# Redesigning an antibody against a UPF0011 methylase family protein

The target was a tetrapyrrole (corrin-porphyrin) methylase family protein, UPF0011, from the Terrabacteria group, or possibly one domain of it. The site covered its C-terminal helices and tail, and the binder was an antibody Fv.

Target sequence: MIQQGDVPLKGEFVILIEGAKANNEISWFDDLSINEHVDHYIQTSQMKPKQAIKKVAEERQLKTNEVYNIYHQIN

Starting design: VH: EVQLQQPGPVLVKPGASVRMSCKASGYFDPSAFMNWVKQSHGKSLEWIGIILPSNRDTKYNQKFKGKATLTVDTSSSTAYMELNSLTSEDSAVYYCTRIGWDFDDDELKHYWGQGTSVTVSS VL: DVVLTQTPLSLPVNIGDQASISCKSTKSLVKSPEFTNLDWYLQKPGQSPQLLIYLVSNRASGVPDRFSGSGSGTDFTLKISRVEAEDLGVYYCFQSLDPNTFGSGTKLEIK

Folding the sequences together gives this model.
Amino acid sequence: MIQQGDVPLKGEFVILIEGAKANNEISWFDDLSINEHVDHYIQTSQMKPKQAIKKVAEERQLKTNEVYNIYHQIN
Amino acid sequence: EVQLQQPGPVLVKPGASVRMSCKASGYFDPSAFMNWVKQSHGKSLEWIGIILPSNRDTKYNQKFKGKATLTVDTSSSTAYMELNSLTSEDSAVYYCTRIGWDFDDDELKHYWGQGTSVTVSS
Amino acid sequence: DVVLTQTPLSLPVNIGDQASISCKSTKSLVKSPEFTNLDWYLQKPGQSPQLLIYLVSNRASGVPDRFSGSGSGTDFTLKISRVEAEDLGVYYCFQSLDPNTFGSGTKLEIK
Repeated sequence: MIQQGDVPLKGEFVILIEGAKANNEISWFDDLSINEHVDHYIQTSQMKPKQAIKKVAEERQLKTNEVYNIYHQIN
Repeated sequence: EVQLQQPGPVLVKPGASVRMSCKASGYFDPSAFMNWVKQSHGKSLEWIGIILPSNRDTKYNQKFKGKATLTVDTSSSTAYMELNSLTSEDSAVYYCTRIGWDFDDDELKHYWGQGTSVTVSS
Repeated sequence: DVVLTQTPLSLPVNIGDQASISCKSTKSLVKSPEFTNLDWYLQKPGQSPQLLIYLVSNRASGVPDRFSGSGSGTDFTLKISRVEAEDLGVYYCFQSLDPNTFGSGTKLEIK
């Protein structure tokens, strides 16, 4: 993780931070459809549908209306 | 409030194509689906398909695959449906409709255009 | 494909009567607990359809409280407690679970 020699204590650490950041952006829901993601919270967390839809929208950085419309109109 | 504006009646010949518009007045929410619905004279409603303006994803009733093509132009707040290879069975009123969730009022609203009457004359 | 069958096809009434319209689905419309994909529309003569009820029992904005929806799974009912002249037209149930389908329609008309 730490490189020696060419950039003492500046550029190399920034590069390592960027690599770790990329790995941390993989989300547990990346392979779920929006419908499966909403159902996860309804089924496992006993959220009401409106609550689950809002939470999914927040986590996916989507508008709540878009998640609602997908959940209501598409399977 | 949103209104969906559709053109007035059109008369077309068999075998031709027609493209009809559905223009939203006010804010065009790209996250609201646009649905298209057919109603032949004296018959029930038939769902044709849906388009999501934000990513242009479409889903069609199997009966209308190859017959109908849905598109949107978000810059003009207009959705389009094209019908090809018209026959007398395509004579109908065609509605556009969309769902809007009003988060201030916490309620679901649907908006319907007034319909475009298409008559395919022999 | 999901088929929605409405009964009756025609419902003649007098103004002030109670009306009841049934919608049966060939498949359960429950998407998840507390989320059932069944809506009701009214098409008045010469007009576009309008939403009355969404998700079985929720009245759309501006819909009078004489309209109520109920049901579960495959069997759904729309009730009008006291029919008014403005309620006449064709009622459709609609499912959005798989894929999207309208019911056969019920015409509410004066006796």

All structures and binding outcomes here came from computation, and none was measured. Numbering runs sequentially along each chain. Each variant was compared with the baseline, the best design up to that point.

## Heavy-chain S54R

Taken on its own, heavy-chain S54R appeared neutral for predicted binding. In CDR-H2, serine's hydrogen bond to target E66 became a salt bridge with added packing. The cost of desolvating and ordering arginine may have offset the attraction. Serine stayed.

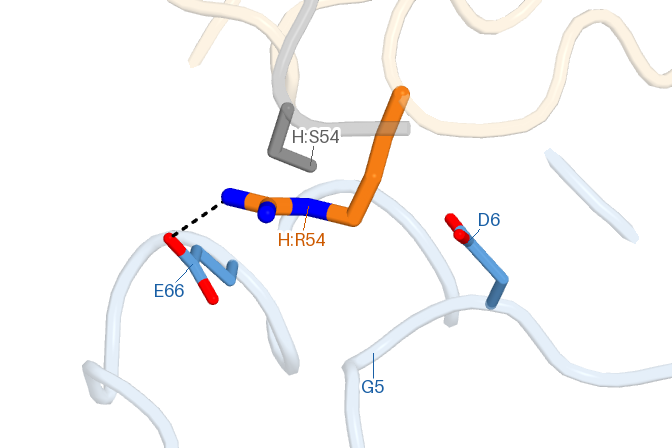
Heavy-chain S54R near target E66, with the old side chain gray, the new one orange and target residues blue. Dashes in these pictures mark polar contacts in a single prediction; the text follows the consensus of the predictions, so the two can differ.

## Heavy-chain W101T

Heavy-chain W101T was probably indistinguishable from the baseline in modelled affinity. The CDR-H3 tryptophan had rested against target N65 and Y68, with a backbone hydrogen bond to N65, whereas threonine only grazed N65. The contacts did not explain why this loss was tolerated. The baseline stood.

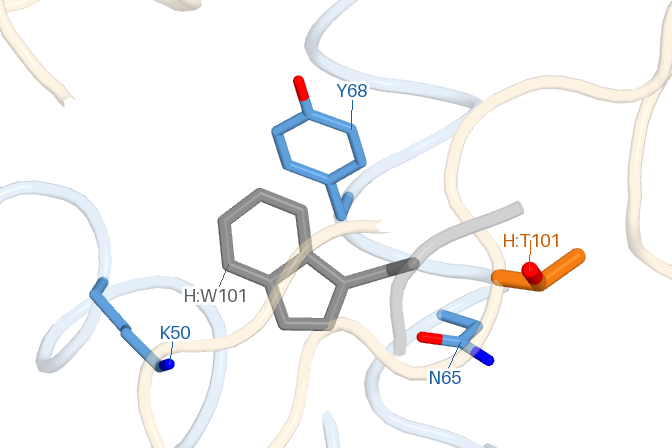
Heavy-chain W101T with target K50, N65 and Y68.

## Heavy-chain I99V and L108I

When heavy-chain I99V and L108I went into the binder, predicted affinity rose. Both CDR-H3 positions lost packing, 99 against target Q73 and 108 against target Y68, while heavy-chain F103 gained contact with target K54. The loop may have settled better, though neither substitution could be credited alone. Both were carried forward.

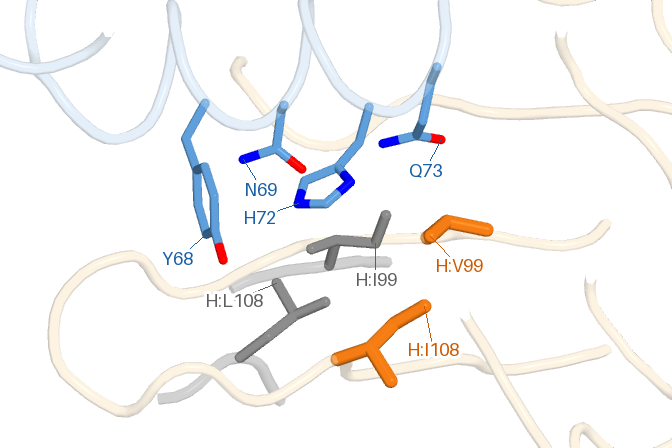
Heavy-chain I99V and L108I with target Y68, N69, H72 and Q73.

## Light-chain L55T

By itself, light-chain L55T appeared to leave computed binding about the same and was not kept. The shorter CDR-L2 side chain lost touch with target H72, and heavy-chain D106 lost its salt bridge to target K50. A new backbone hydrogen bond from heavy-chain V99 to target Q73 may have helped compensate.

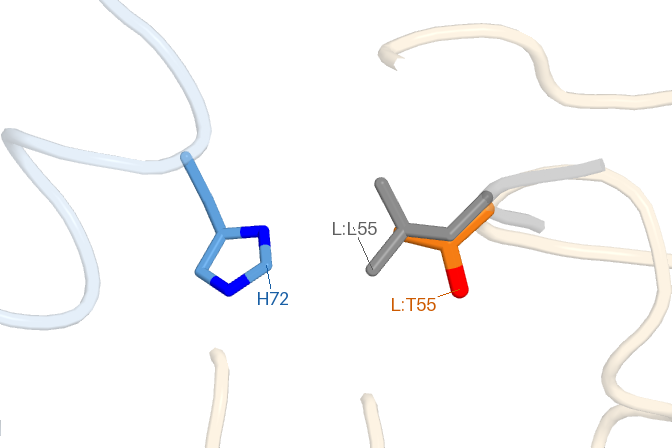
Light-chain L55T beside target H72.

## Light-chain P33I

The prediction flagged light-chain P33I as probably level with the baseline. This CDR-L1 position moved its packing from target I42 to P49, plausibly an even trade between nonpolar contacts. Proline remained.

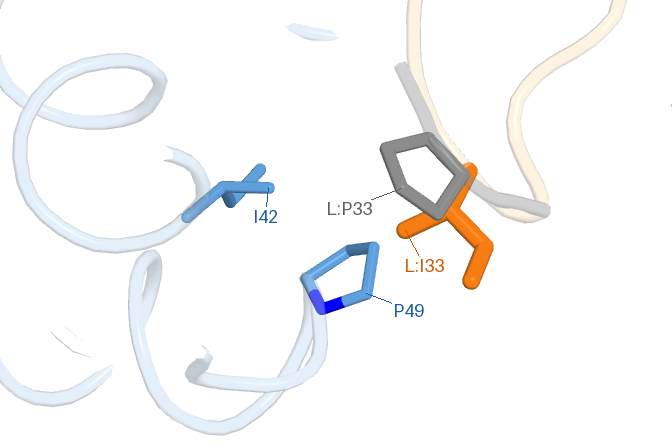
Light-chain P33I with target I42 and P49.

## Light-chain K31R and S32T

With light-chain K31R and S32T in the binder, expected affinity held. Arginine formed a salt bridge with target D39 but gave up lysine's hydrogen bonds to target N35, I74 and N75. Threonine still touched target I42 but lacked serine's bond to Y71. Gains and losses seemed to cancel, and the pair was left behind.

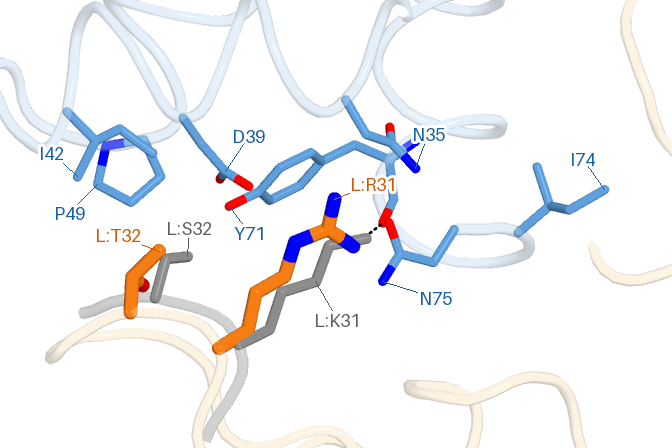
Light-chain K31R and S32T with target N35, D39, I42 and Y71.

## Heavy-chain F33A, W101Q and D106Y with light-chain D98Y

Taken together, these substitutions appeared to disfavor predicted binding and were dropped. Heavy-chain F33 had covered target N69, I70, Q73 and I74, while alanine reached only Q73. Heavy-chain Y106 lost the salt bridge to target K50, and heavy-chain Q101 held target Y68 but released H72. Light-chain Y98 made no lasting contact. Lost aromatic packing and lost charge were both plausible causes.

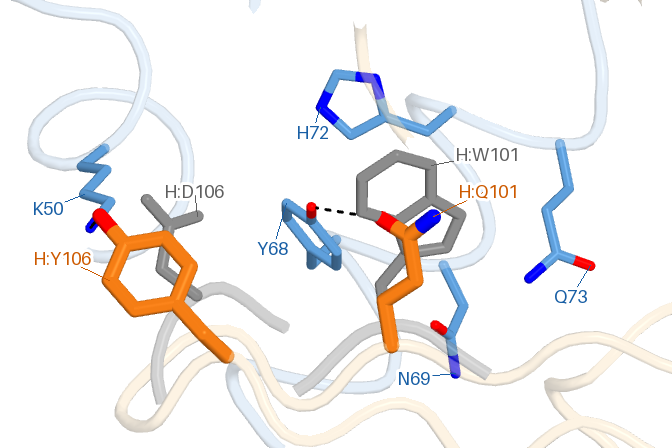
Heavy-chain W101Q and D106Y with target K50, Y68, N69 and H72.

## Light-chain F35Y

Light-chain F35Y was modelled as probably tighter than the baseline and was adopted. The ring still lay against target P49, Y71 and H72, though no longer Y68, and heavy-chain V99 gained a backbone hydrogen bond to target Q73. A hydroxyl may have suited this partly polar patch, but it showed no hydrogen bond to the target, so the reason remained uncertain.

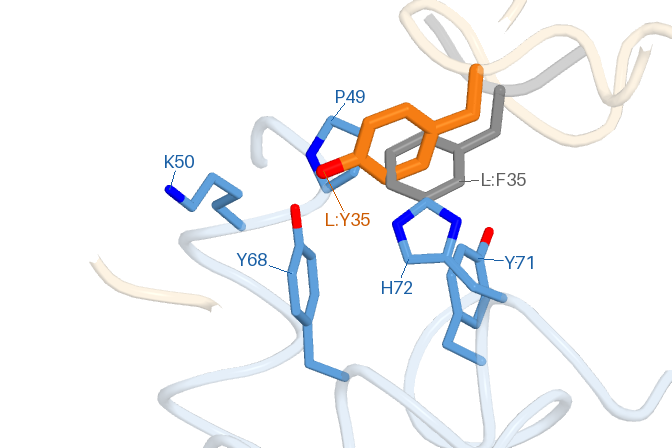
Light-chain F35Y among target P49, Y68, Y71 and H72.

## Heavy-chain D106N

When heavy-chain D106N was introduced, predicted affinity fell sharply. Aspartate had made a salt bridge with target K50 and a hydrogen bond to Y68, but asparagine merely brushed K50. Because the two side chains are nearly the same shape, the result pointed to the negative charge as the important feature. Aspartate stayed.

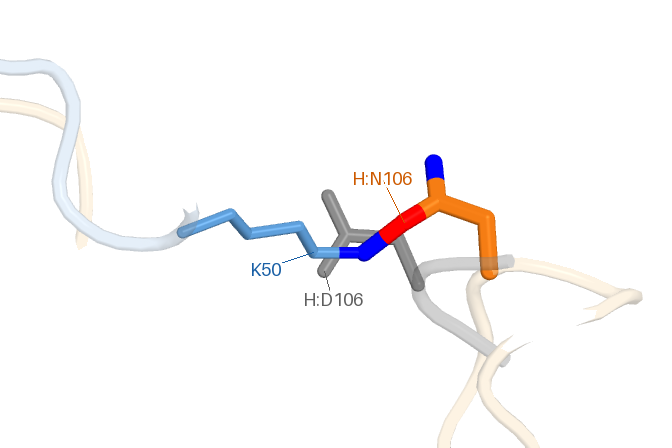
Heavy-chain D106N near target K50, with the old binder laid onto the new pose.

## Heavy-chain G100N

On its own, heavy-chain G100N appeared to favor computed binding and joined the baseline. Glycine had scarcely reached target N69, whereas asparagine hydrogen-bonded to both N65 and N69. Those target residues sit one helical turn apart, and an amide, able to donate and accept hydrogen bonds, seemed well suited to bridging them.

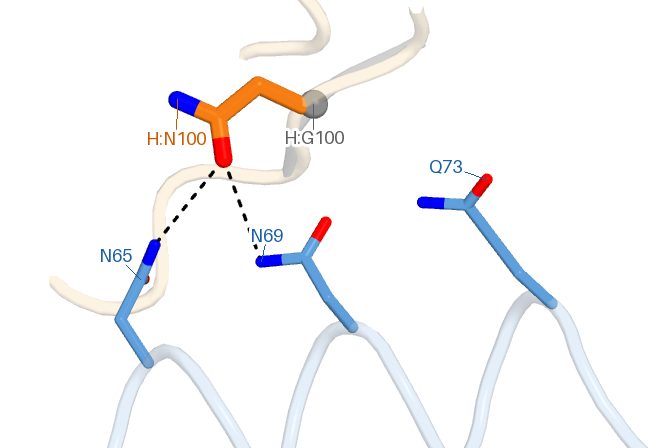
Heavy-chain G100N with target N65, N69 and Q73.

## Heavy-chain S31T and F103W with light-chain S32G and E34R

This variant was predicted to be probably much looser than the baseline and was discarded. Heavy-chain W103 kept broad packing but lost phenylalanine's backbone hydrogen bonds to target K50 and N65, perhaps because the larger ring shifted the loop. Light-chain G32 lost serine's bond to target Y71. New contacts from heavy-chain T31 to target N69 and light-chain R34 to target I42 evidently did not compensate, although no single cause was isolated.

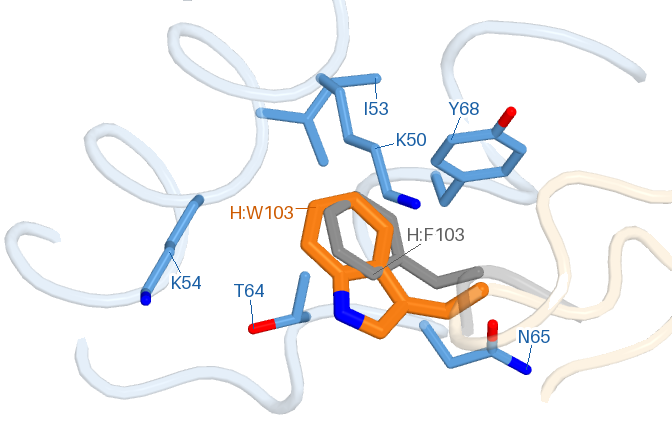
Heavy-chain F103W among target K50, I53, K54, T64 and Y68.

## Heavy-chain F103R with light-chain L97A

Once heavy-chain F103R and light-chain L97A were in place, modelled affinity fell steeply. Phenylalanine had nestled among target K50, I53, T64 and Y68. Arginine found no stable contact, plausibly because a positive charge fitted poorly in a nonpolar patch edged by lysines. Light-chain A97 also lost a backbone hydrogen bond to target N75, so either could have contributed. Neither was kept.

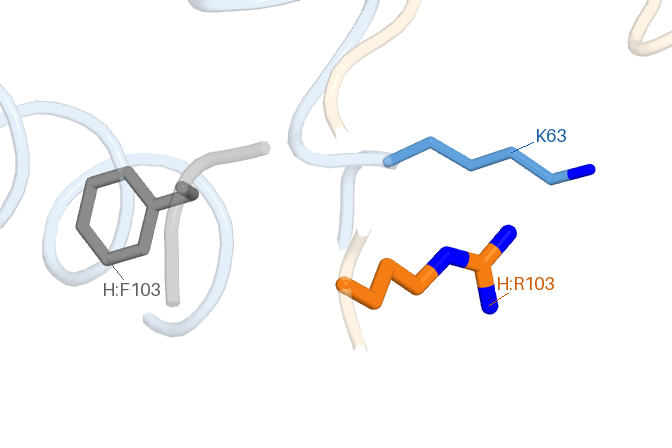
Heavy-chain F103R with target K63, with the old binder superimposed on the new pose.

## Heavy-chain W101I and D102P with light-chain P33E and Y35F

As a group, these substitutions appeared to strongly disfavor predicted binding, leaving the baseline unchanged. Heavy-chain I101 packed only against target Y68, light-chain E33 lost target I42, and light-chain F35 undid an earlier gain. Heavy-chain position 102 stayed marginal to the interface, but proline may have distorted the loop, since the salt bridge from heavy-chain D106 to target K50 disappeared.

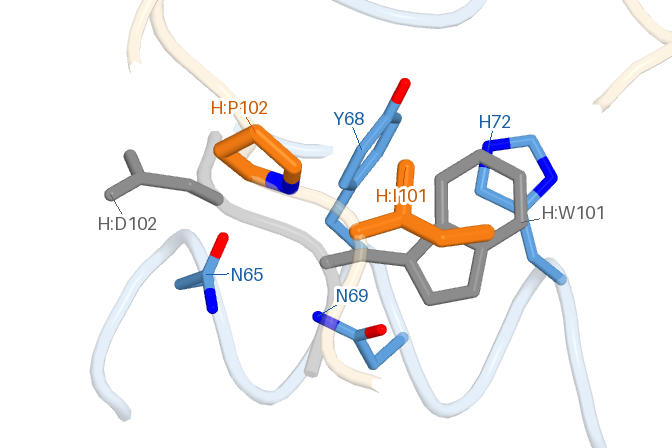
Heavy-chain W101I and D102P with target N65, Y68, N69 and H72, with the old binder laid onto the new pose.

## Heavy-chain D57I

Heavy-chain D57I came out as probably indistinguishable from the baseline in computed affinity and was not adopted. The CDR-H2 aspartate had no persistent target contact, and isoleucine only skimmed target I74, apparently too little to matter.

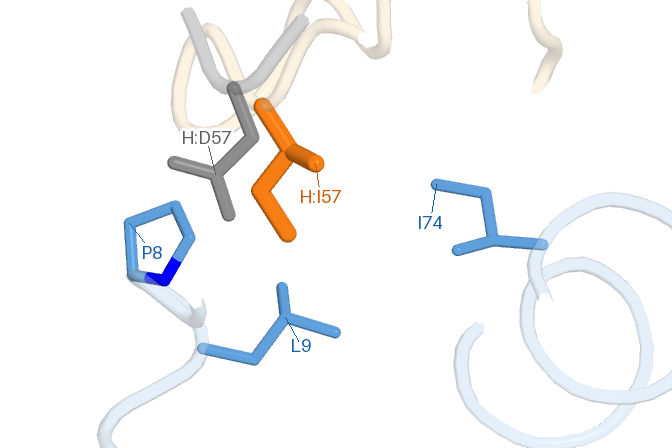
Heavy-chain D57I with target P8, L9 and I74, with the old binder overlaid on the new pose.

## Heavy-chain S31N and D106S with light-chain K31Y and S96N

When these substitutions entered the binder, expected affinity fell a long way, and they were set aside. The complex could not be modelled reliably, so the new contacts were unknown. The variant removed the heavy-chain charge facing target K50 and the light-chain lysine bonded to target N35, Y71 and N75, either of which could have mattered.

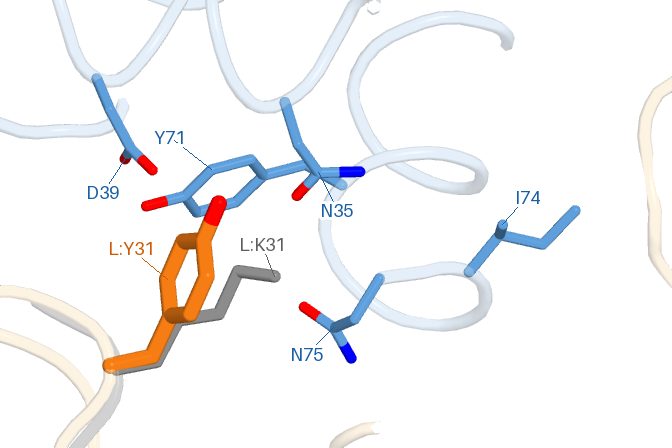
Light-chain K31Y with target N35, Y71 and N75, with the variant laid onto the earlier design's pose.

## Light-chain Y35N

Taken alone, light-chain Y35N appeared to disfavor modelled binding, so tyrosine stayed. Asparagine made only glancing contact with target P49, Y71 and H72, where the ring had packed. Polarity without a broad aromatic face seemed insufficient here.

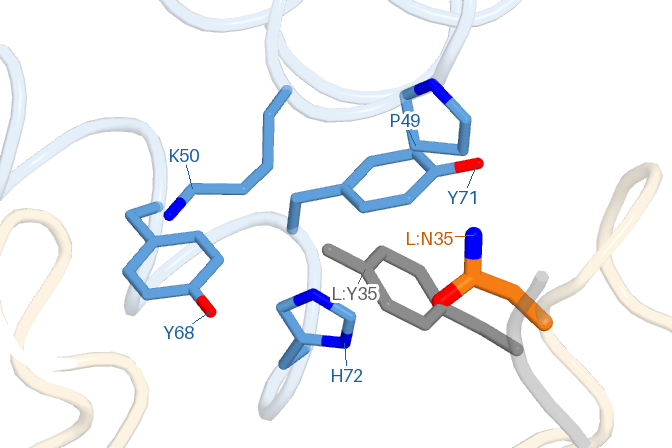
Light-chain Y35N with target P49, Y71 and H72.

## Heavy-chain V99N and D106W with light-chain Y35D and N37L

The prediction flagged this variant as probably far looser than the baseline, and it went no further. Heavy-chain W106 leaned on target K50 without pairing with its charge, and light-chain D35 largely withdrew from target P49, Y71 and H72. Both changes echoed earlier single-substitution losses. Heavy-chain N99 retained the backbone bond to target Q73, while light-chain position 37 remained peripheral.

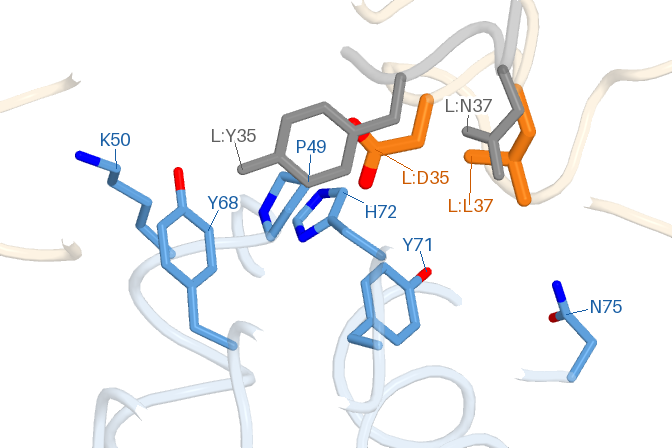
Light-chain Y35D and N37L with target P49, Y71, H72 and N75.

## Heavy-chain N55L, W101I and D105T with light-chain N37L

With these substitutions in the binder, predicted affinity rose, and all were kept. Heavy-chain I101 packed against target Y68 and H72 and preserved the backbone bond to N69. Heavy-chain L55 lightly touched target I34, L62, E66 and I70, light-chain L37 grazed target Y71 and H72, and heavy-chain T105 had no regular partner.

The benefit may have been indirect, as light-chain Y35 gained packing and a hydrogen bond with target Y68. Heavy-chain W101I and light-chain N37L had each appeared in a much poorer variant, showing how little a group's outcome can reveal about one member.

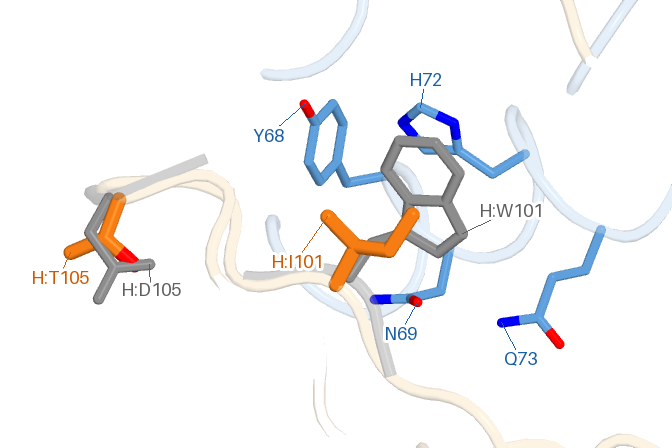
Heavy-chain W101I and D105T with target Y68, N69, H72 and Q73.

## The final design

The last variant was the best overall, with a confidently modelled interface and far better predicted binding than the start. It carried heavy-chain N55L, I99V, G100N, W101I, D105T and L108I, plus light-chain F35Y and N37L.

Final design: VH: EVQLQQPGPVLVKPGASVRMSCKASGYFDPSAFMNWVKQSHGKSLEWIGIILPSLRDTKYNQKFKGKATLTVDTSSSTAYMELNSLTSEDSAVYYCTRVNIDFDTDEIKHYWGQGTSVTVSS VL: DVVLTQTPLSLPVNIGDQASISCKSTKSLVKSPEYTLLDWYLQKPGQSPQLLIYLVSNRASGVPDRFSGSGSGTDFTLKISRVEAEDLGVYYCFQSLDPNTFGSGTKLEIK

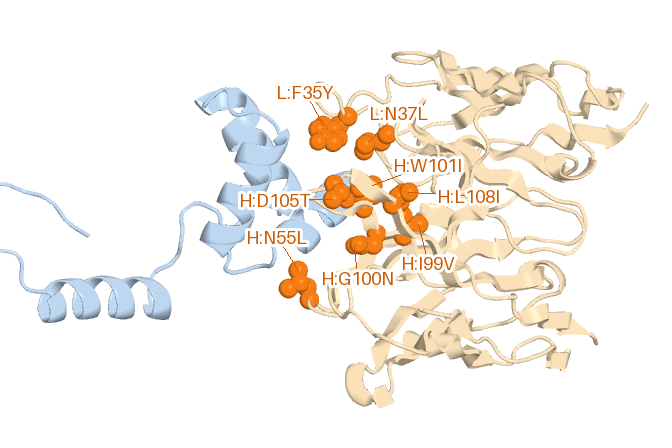
The final complex, with the target pale blue, the binder pale orange and side chains that differ from the start as orange spheres.

## What this target wants from a binder

In heavy-chain CDR-H3, the predictions favored aspartate at 106 opposite target K50, asparagine at 100 bridging target N65 and N69, and phenylalanine at 103 against target I53, T64 and Y68. At light-chain 35, they favored an aromatic ring over target P49, Y71 and H72, with tyrosine ahead of phenylalanine. Heavy-chain F33 covered target I70 and I74, although it, like heavy-chain F103, was only ever changed alongside other residues.

Heavy-chain 54, 57 and 101 and light-chain 33 and 55 each tolerated a single substitution, and an added salt bridge did not guarantee a gain. The predictions argued most directly against neutralizing heavy-chain D106 or replacing the ring at light-chain 35 with a small polar side chain. More tentatively, they disfavored shrinking heavy-chain F33 or putting a larger or positively charged residue at heavy-chain 103.